# Nanobody design against a molybdopterin synthase sulfur carrier subunit

A tryptophan on a β-strand is the landmark of this site on the molybdopterin synthase sulfur carrier subunit from Alphaproteobacteria. The binder is a 121-residue nanobody (VHH). All structures and binding effects described here are computational predictions, not measurements.

Target sequence: MIRVEVNMHGNLRRFLPDGVGSIQLDLPDGTTVINVIDSLSAEHEVWLASIGDMVVPLSAEVKDGAELNFFPYLEGG

Starting nanobody: QVQLVESGGGSVQAGGSLRLSCAASGYLDENTIIAWFRQAPGKGDERVAVILPSVDRTNYADSVKGRFTISQDNAKNTVYLQMNSLKPEDTALYYCASGDIFARDRDMDNWGQGTQVTVSS

Co-folded model of the target and the binder:
Amino acid sequence: MIRVEVNMHGNLRRFLPDGVGSIQLDLPDGTTVINVIDSLSAEHEVWLASIGDMVVPLSAEVKDGAELNFFPYLEGG
Amino acid sequence: QVQLVESGGGSVQAGGSLRLSCAASGYLDENTIIAWFRQAPGKGDERVAVILPSVDRTNYADSVKGRFTISQDNAKNTVYLQMNSLKPEDTALYYCASGDIFARDRDMDNWGQGTQVTVSS
Repeated sequence: MIRVEVNMHGNLRRFLPDGVGSIQLDLPDGTTVINVIDSLSAEHEVWLASIGDMVVPLSAEVKDGAELNFFPYLEGG
Repeated sequence: QVQLVESGGGSVQAGGSLRLSCAASGYLDENTIIAWFRQAPGKGDERVAVILPSVDRTNYADSVKGRFTISQDNAKNTVYLQMNSLKPEDTALYYCASGDIFARDRDMDNWGQGTQVTVSS
């Protein structure tokens, strides 16, 4: 099991309880960024992901203690 | 401090094309985004396109997706907005802005003065 922090930016906060923008998750070893996105029901809503300050592909493996940041696509008008 | 200067605006018939330029003076660090906004008469500002130049990742508003393309030329420190298949509703003051992608408010730190685009039917 790994423990990760997930920060949802902009309108992605709607996918977290309380709408506070941040949550801690316990996840299986070998979990990827896209696996985390899917577990939060935010599939197709994330434009960019980062681990700390580094932008990563959605296929990247997430390690224990990682700080994930998710950024949304632009909304129309 | 980054300064942004837009150019390339003008008048065009519907269905036409224009390319806007946003020239940046100063260094853009790897977390800096550049966005194009537009303000039509009687309407609020709309973010139409954004780029993260460090990794060349782009994103578009639904209203312009498929018609507008944001791109960059790192050698000239310039961001472009290619606008194709223009419609009268694209008439607006277009301006670019820069900001830090990780800032909590996502407010832009630097704004250009804008360049007018007018699309006649």

Residues are numbered sequentially along each chain, with no antibody numbering scheme. The tryptophan is target Trp47, which lies in the strand region with Leu48 and Phe71. Nearby target loops carry Asp53 to Leu58 and Tyr73 to Gly76. In the starting model, the nanobody's CDR2 gathers around Trp47 and its CDR3 touches Phe71. Each mutant is made from the best design so far and compared with it.

## CDR2 around target Trp47

N59S is predicted to boost binding. Binder Asn59 packs against target Trp47, Tyr73 and Leu74. Serine keeps the contacts with the aromatic rings and trades the packing on Leu74 for a hydrogen bond to its backbone. A small polar side chain probably fits more easily this close to the target's main chain. The substitution is carried forward.

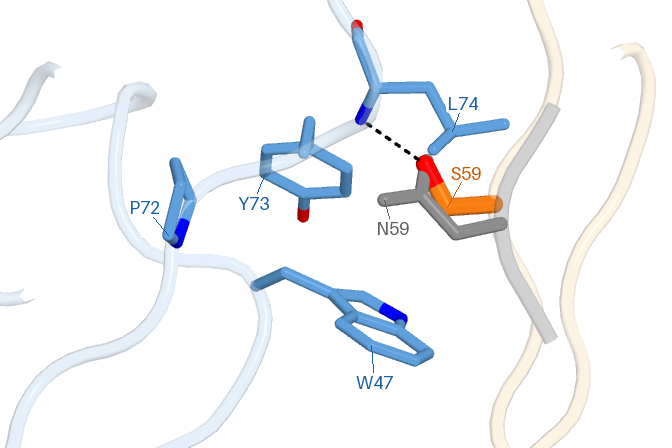
N59S beside target Trp47, Pro72, Tyr73 and Leu74, with the old side chain in gray, the new one in orange and target residues in blue. Only one of the repeated predictions is pictured each time, with dashes for its possible hydrogen bonds; the discussion ignores those that don't recur across predictions.

With L52A, the modelled interface improves. Binder Leu52 touches target Leu48 and Val55, whereas alanine reaches only Leu48. The neighbors adjust: binder Ile33 now packs on target Trp47, and binder Arg57 takes over from Thr58 the backbone hydrogen bond to Trp47 while gaining contact with target Leu58. Removing bulk seems to let the loop settle against the strand. Ala52 stays.

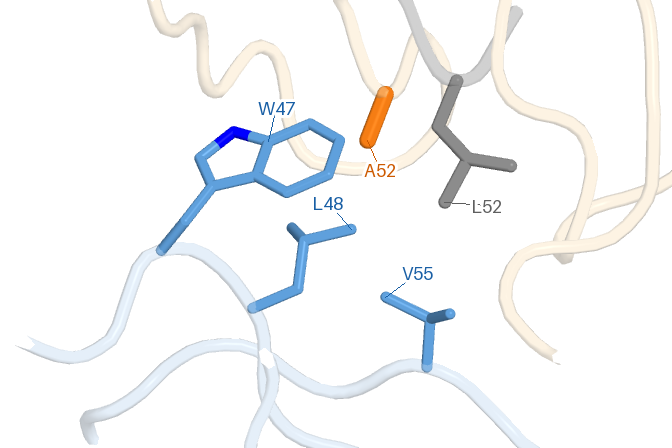
L52A with target Trp47, Leu48 and Val55.

## The target's Phe71 patch and the CDR2 contact with Tyr73

T32K+T58M+I101P scores above the best design so far. Binder position 32, in CDR1, has no steady target contact as either residue, and position 58 only grazes target Trp47 and Tyr73 before and after. In CDR3, Pro101 packs on target Leu48 and Phe71, as isoleucine does. Elsewhere, binder Asn31 gains contact with target Met54, binder Arg57 leaves target Leu48, and binder Phe102 leaves target Asp53 and Asn69. Proline may stiffen CDR3, but the gain cannot be assigned to any one substitution. All three are kept.

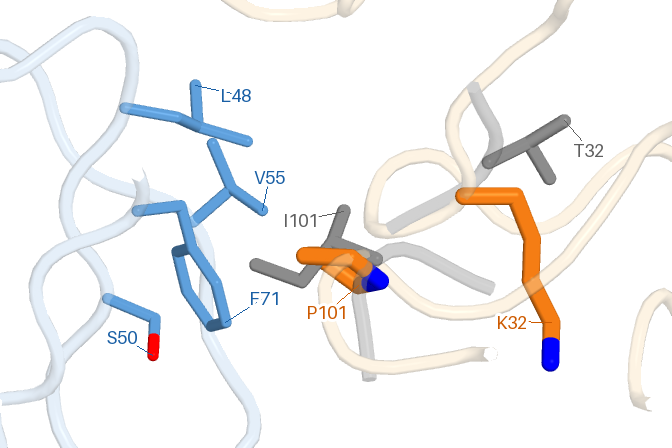
I101P and T32K, shown with target Leu48, Ser50, Val55 and Phe71.

M58I is predicted to be harmless, with no clear benefit. Like methionine, isoleucine at this binder position merely brushes target Trp47 and Tyr73, so the exchange of hydrophobic side chains has little to act on. Met58 remains.

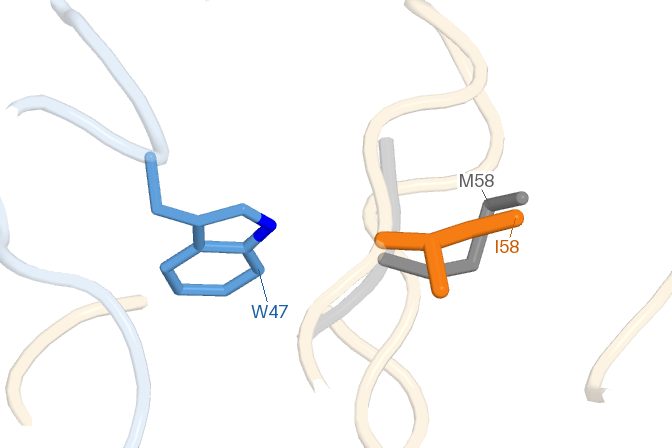
M58I near target Trp47.

For F102G, the predicted effect is positive. Binder Phe102 packs on target Phe71, and glycine hardly touches it. The contacts do not explain the gain, though glycine may let CDR3 turn more comfortably after Pro101. This mutant becomes the best design so far.

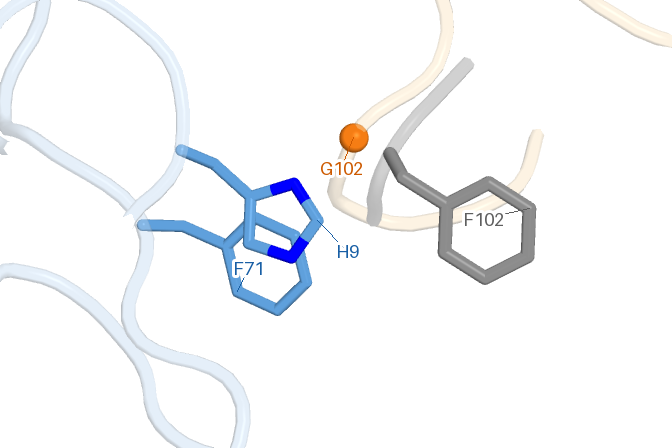
F102G with target His9 and Phe71.

## CDR2 along the Trp47 strand

S59T leaves predicted binding about unchanged. Threonine preserves binder Ser59's packing on target Trp47 and Tyr73 and its hydrogen bond to the Leu74 backbone, and adds packing on Leu74. There appears to be room for the extra methyl group but no reward for it. Ser59 is retained.

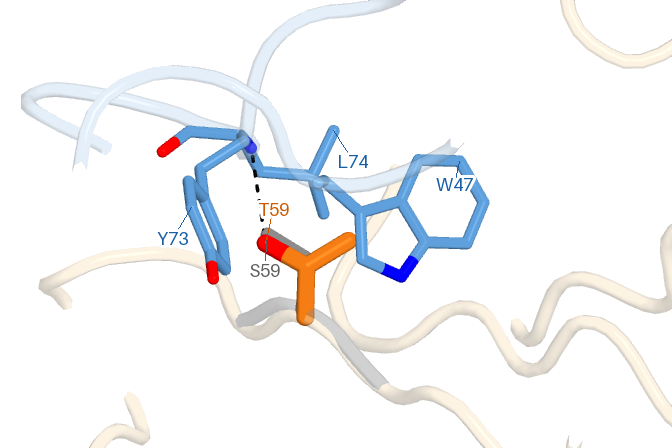
S59T with target Trp47, Tyr73 and Leu74.

I51Y is predicted to diminish binding. Binder residue 51 makes only glancing contact with target Trp47 in either form, so the interface offers no explanation. This position usually faces into the nanobody's own fold, where a tyrosine may fit poorly. The design keeps Ile51.

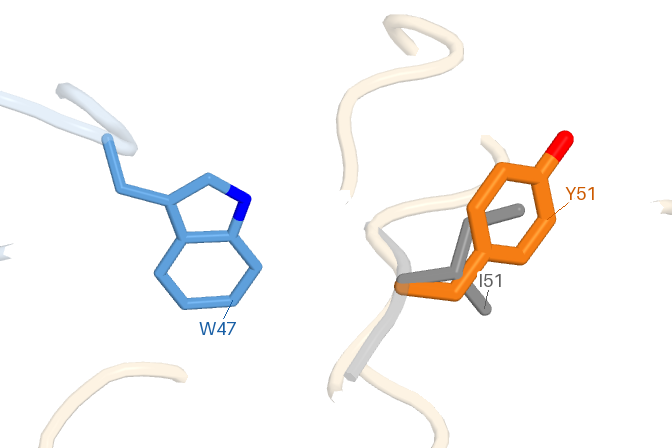
I51Y near target Trp47.

The modelled interface deteriorates sharply with R57D. Binder Arg57 pairs its backbone with target Trp47, hydrogen-bonds to that residue's backbone through its side chain, and also hydrogen-bonds to target Tyr73. It packs on target Trp47 and Leu58 as well. Aspartate retains only a faint touch on Trp47, and binder Ile33 loses its contact with that residue too. A short acidic side chain presumably cannot replace arginine's reach or its hydrogen-bond donors, and the substitution is dropped.

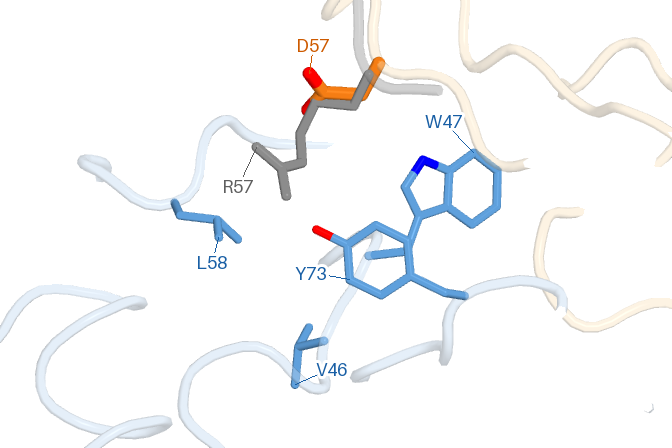
R57D with target Val46, Trp47, Leu58 and Tyr73.

## The span from Trp47 to Met54 and Phe71

N31R+R57Q+P101L scores far below the best design so far. The mutant cannot be placed on the target with confidence, so its contacts are unknown. It alters binder Asn31, which packs on target Met54 and hydrogen-bonds to the target Val55 backbone, along with the Arg57 network and the Pro101 contact with target Leu48 and Phe71. With all three CDRs disturbed at once, no single substitution can be blamed, and none is kept.

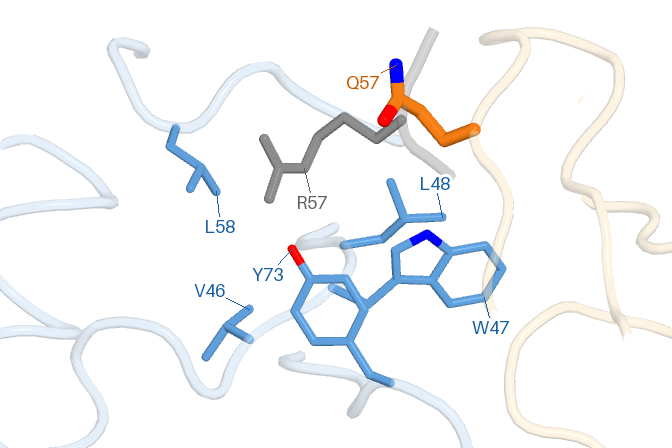
R57Q, one of this mutant's substitutions, with target Val46, Trp47, Leu48, Leu58 and Tyr73.

P101D is predicted to be very harmful. Binder Pro101 rests on target Leu48 and Phe71, while aspartate loses Leu48 and only skims Phe71. A carboxylate is a poor partner for this nonpolar patch, and the loop also gives up proline's backbone constraint. Either could contribute, and Pro101 stays.

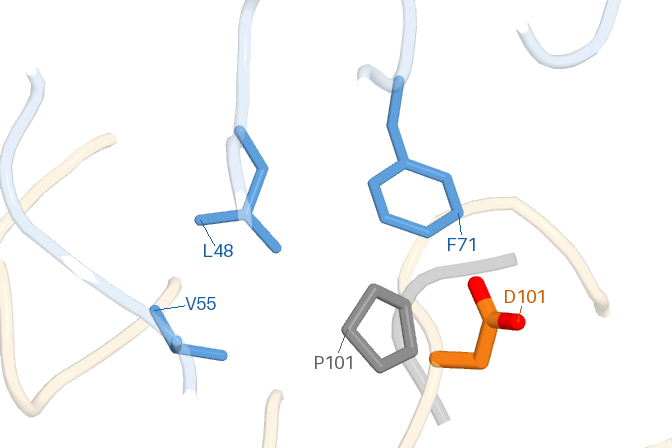
P101D with target Leu48, Val55 and Phe71.

S59H has a strongly negative predicted effect. Histidine still packs on target Trp47 and Tyr73 but lacks serine's hydrogen bond to the Leu74 backbone. Binder Val50 loses target Leu74, and binder Arg57 loses both its backbone bond to Trp47 and its packing on target Leu58. The only new contact is between binder Asn31 and target Val55. The ring seems too large, pushing CDR2 out of position, and it is not adopted.

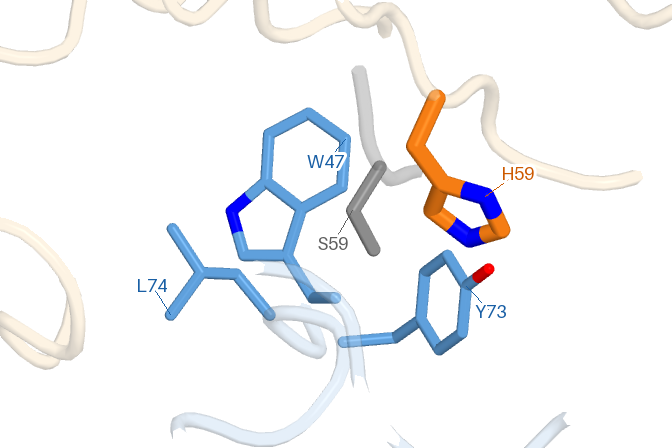
S59H with target Trp47, Tyr73 and Leu74.

P101A is predicted to diminish binding greatly. In place of proline's packing on target Leu48 and Phe71, binder Ala101 makes only marginal contact with those residues and target Val55. Alanine is uncharged, so charge cannot be the whole problem at this position. The coverage or rigidity of the proline ring probably matters, and proline is retained.

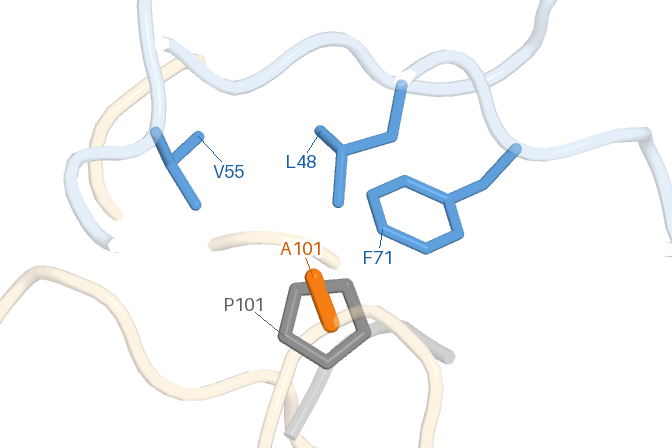
P101A with target Leu48, Val55 and Phe71.

## CDR2 between target Leu74 and Val55

S59N, a return to the starting residue, scores far below the best design so far. In this background, binder Asn59 packs on target Trp47, Tyr73 and Leu74 and even makes the hydrogen bond to the Leu74 backbone, so that bond alone cannot account for serine's advantage. What disappears, as with histidine, is the backbone bond between binder Arg57 and target Trp47. The likely reading is that residue 59 must be small for the two backbones to pair well. Ser59 stays.

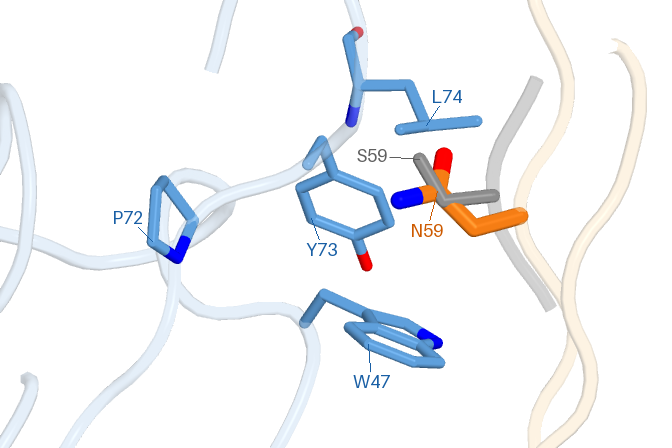
S59N with target Trp47, Pro72, Tyr73 and Leu74.

With A52M, the modelled interface deteriorates severely. Methionine adds target Val55 to binder Ala52's contact with Leu48, recreating the footprint of the original leucine. Binder Arg57 shifts onto target Leu48 and stops packing on target Trp47 and Leu58. The extra contact apparently comes at the cost of displacing the arginine, and the mutant is set aside.

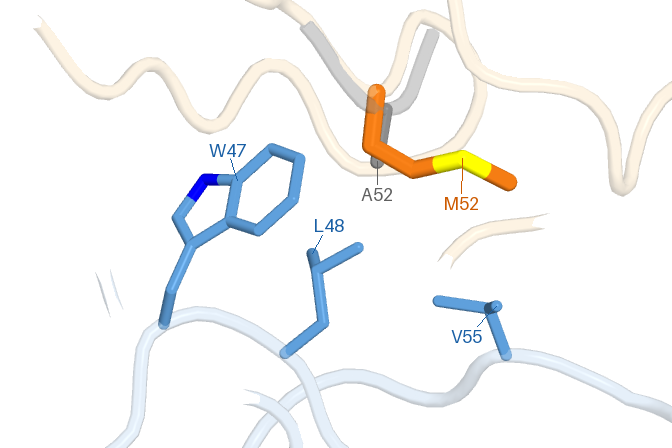
A52M with target Trp47, Leu48 and Val55.

The predicted effect of A52V is strongly negative. No reliable bound arrangement emerges, so the fate of binder Ala52's contact with target Leu48 cannot be read. Together with leucine and methionine, this result suggests a tight space that cannot take even a small branched side chain. Alanine remains.

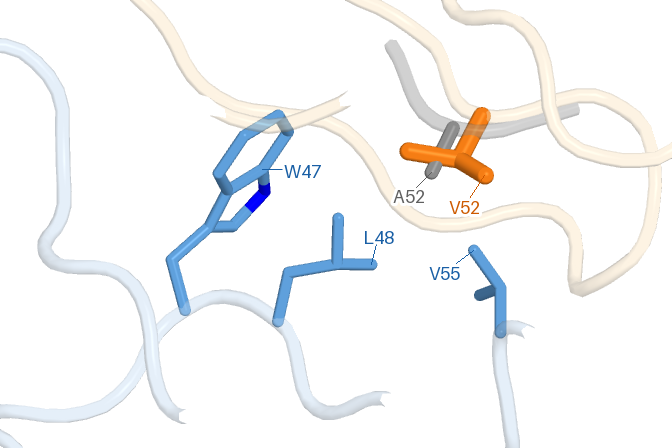
A52V with target Trp47, Leu48 and Val55.

V50W is predicted to be highly harmful. Tryptophan packs on target Trp47 and Leu74 just as binder Val50 does, and binder Ser59 gains packing on Leu74. These contacts do not reveal the cause, although an indole may crowd a space that valine already fills. Val50 is kept.

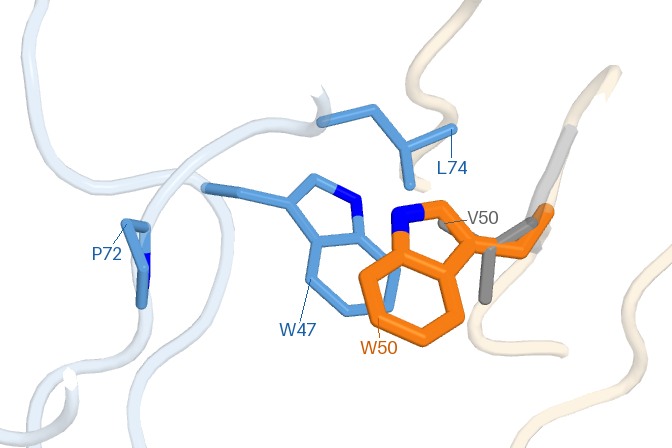
V50W with target Trp47, Pro72 and Leu74.

I51M+V55I+R57L scores far below the best design so far. Binder residue 51 still only grazes target Trp47. Binder Val55 lies against target Val55, Val56 and Pro57, but isoleucine leaves the last two and touches target Leu48 instead. Leucine at binder position 57 keeps packing on Trp47 while losing all of arginine's hydrogen bonds and its contact with target Leu58. Binder Ile33 also comes away from Trp47. Losing the arginine is a plausible cause, given R57D, but the substitutions are not tested separately. None is carried forward.

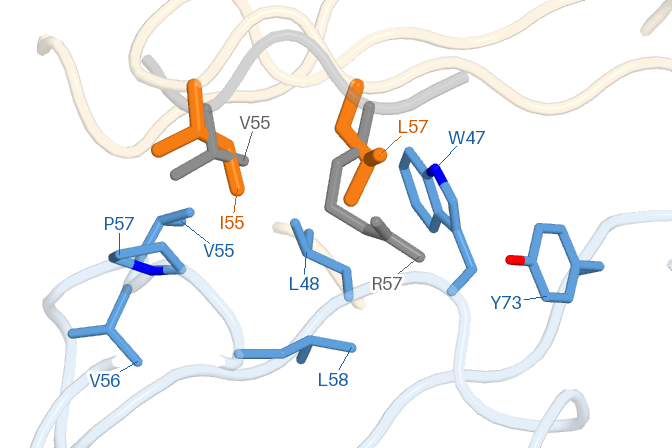
V55I and R57L with target Trp47, Leu48, Val55, Val56, Pro57, Leu58 and Tyr73.

## The target's Met54 loop and Leu48 patch

N31K is predicted to diminish binding. Binder Asn31 packs on target Met54 and hydrogen-bonds to the backbone of target Val55. Lysine abandons both to pack on target Asp53 and form a salt bridge with it. A surface ion pair on a flexible side chain is probably worth less than the close fit it replaces, and Asn31 stays.

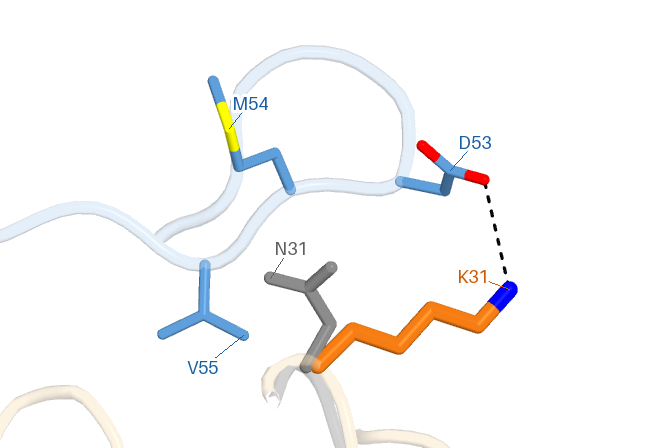
N31K with target Asp53, Met54 and Val55.

P101V makes the modelled interface deteriorate markedly. Binder Val101 packs on target Leu48 and Phe71 just as proline does, so the contacts alone do not explain the loss. Since aspartate and alanine also fare badly, the simplest inference is that proline's hold on the CDR3 backbone matters in addition to its nonpolar surface. Pro101 is retained.

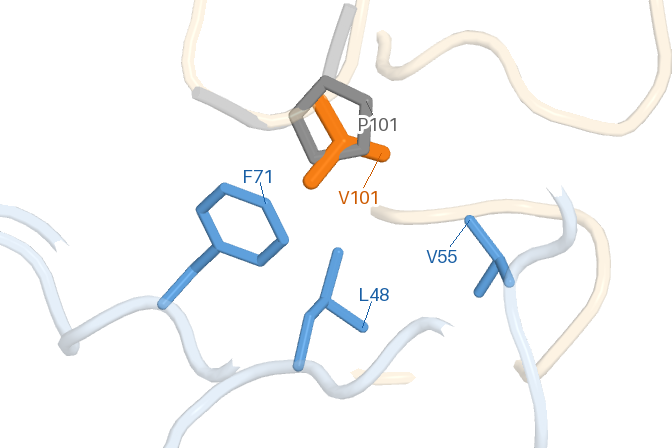
P101V with target Leu48, Val55 and Phe71.

## The resulting design

The best design overall is T32K+L52A+T58M+N59S+I101P+F102G. It scores far above the starting nanobody, and its interface is predicted with confidence.

Final nanobody: QVQLVESGGGSVQAGGSLRLSCAASGYLDENKIIAWFRQAPGKGDERVAVIAPSVDRMSYADSVKGRFTISQDNAKNTVYLQMNSLKPEDTALYYCASGDPGARDRDMDNWGQGTQVTVSS

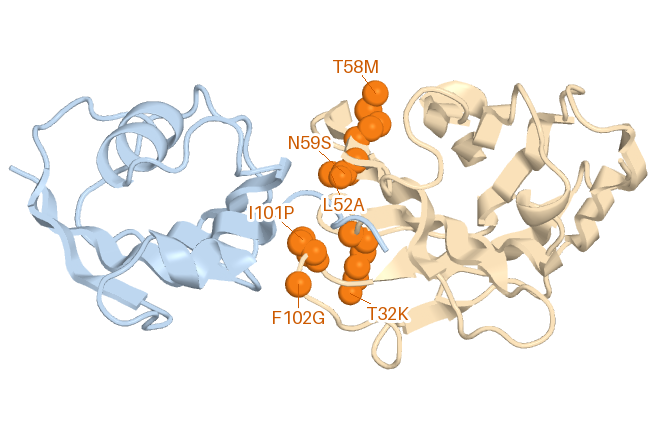
The whole final complex, with the target in pale blue, the binder in pale orange and side chains that differ from the start as orange spheres.

## What the target wants from a binder

The predictions favor a CDR2 that lies close along target Trp47. Binder Arg57 is central, combining backbone pairing with a long side chain that reaches target Leu58 and Tyr73. Its neighbors do best when compact: alanine at 52 against target Leu48, serine or threonine at 59 beside the Leu74 backbone, and valine at 50 against Trp47 and Leu74.

Around this core, the models favor proline at binder position 101 on target Leu48 and Phe71, followed by glycine at 102, and asparagine at 31 against target Met54 and the Val55 backbone. Binder Ile33 packs on target Trp47, binder Val55 on target Val55 to Pro57, and framework Arg47 and Asp62 on target Leu74 and Gly76, respectively, though none of these is tested alone. Binder position 58 accepts methionine or isoleucine.

The predictions argue against added bulk at binder positions 50, 51, 52 and 59 (beyond threonine at 59), against replacing Arg57 or Pro101, and against trading the Asn31 contacts for a salt bridge. At this site, a side chain that touches more of the target is often no better, and the modelled gains tend to come from smaller residues.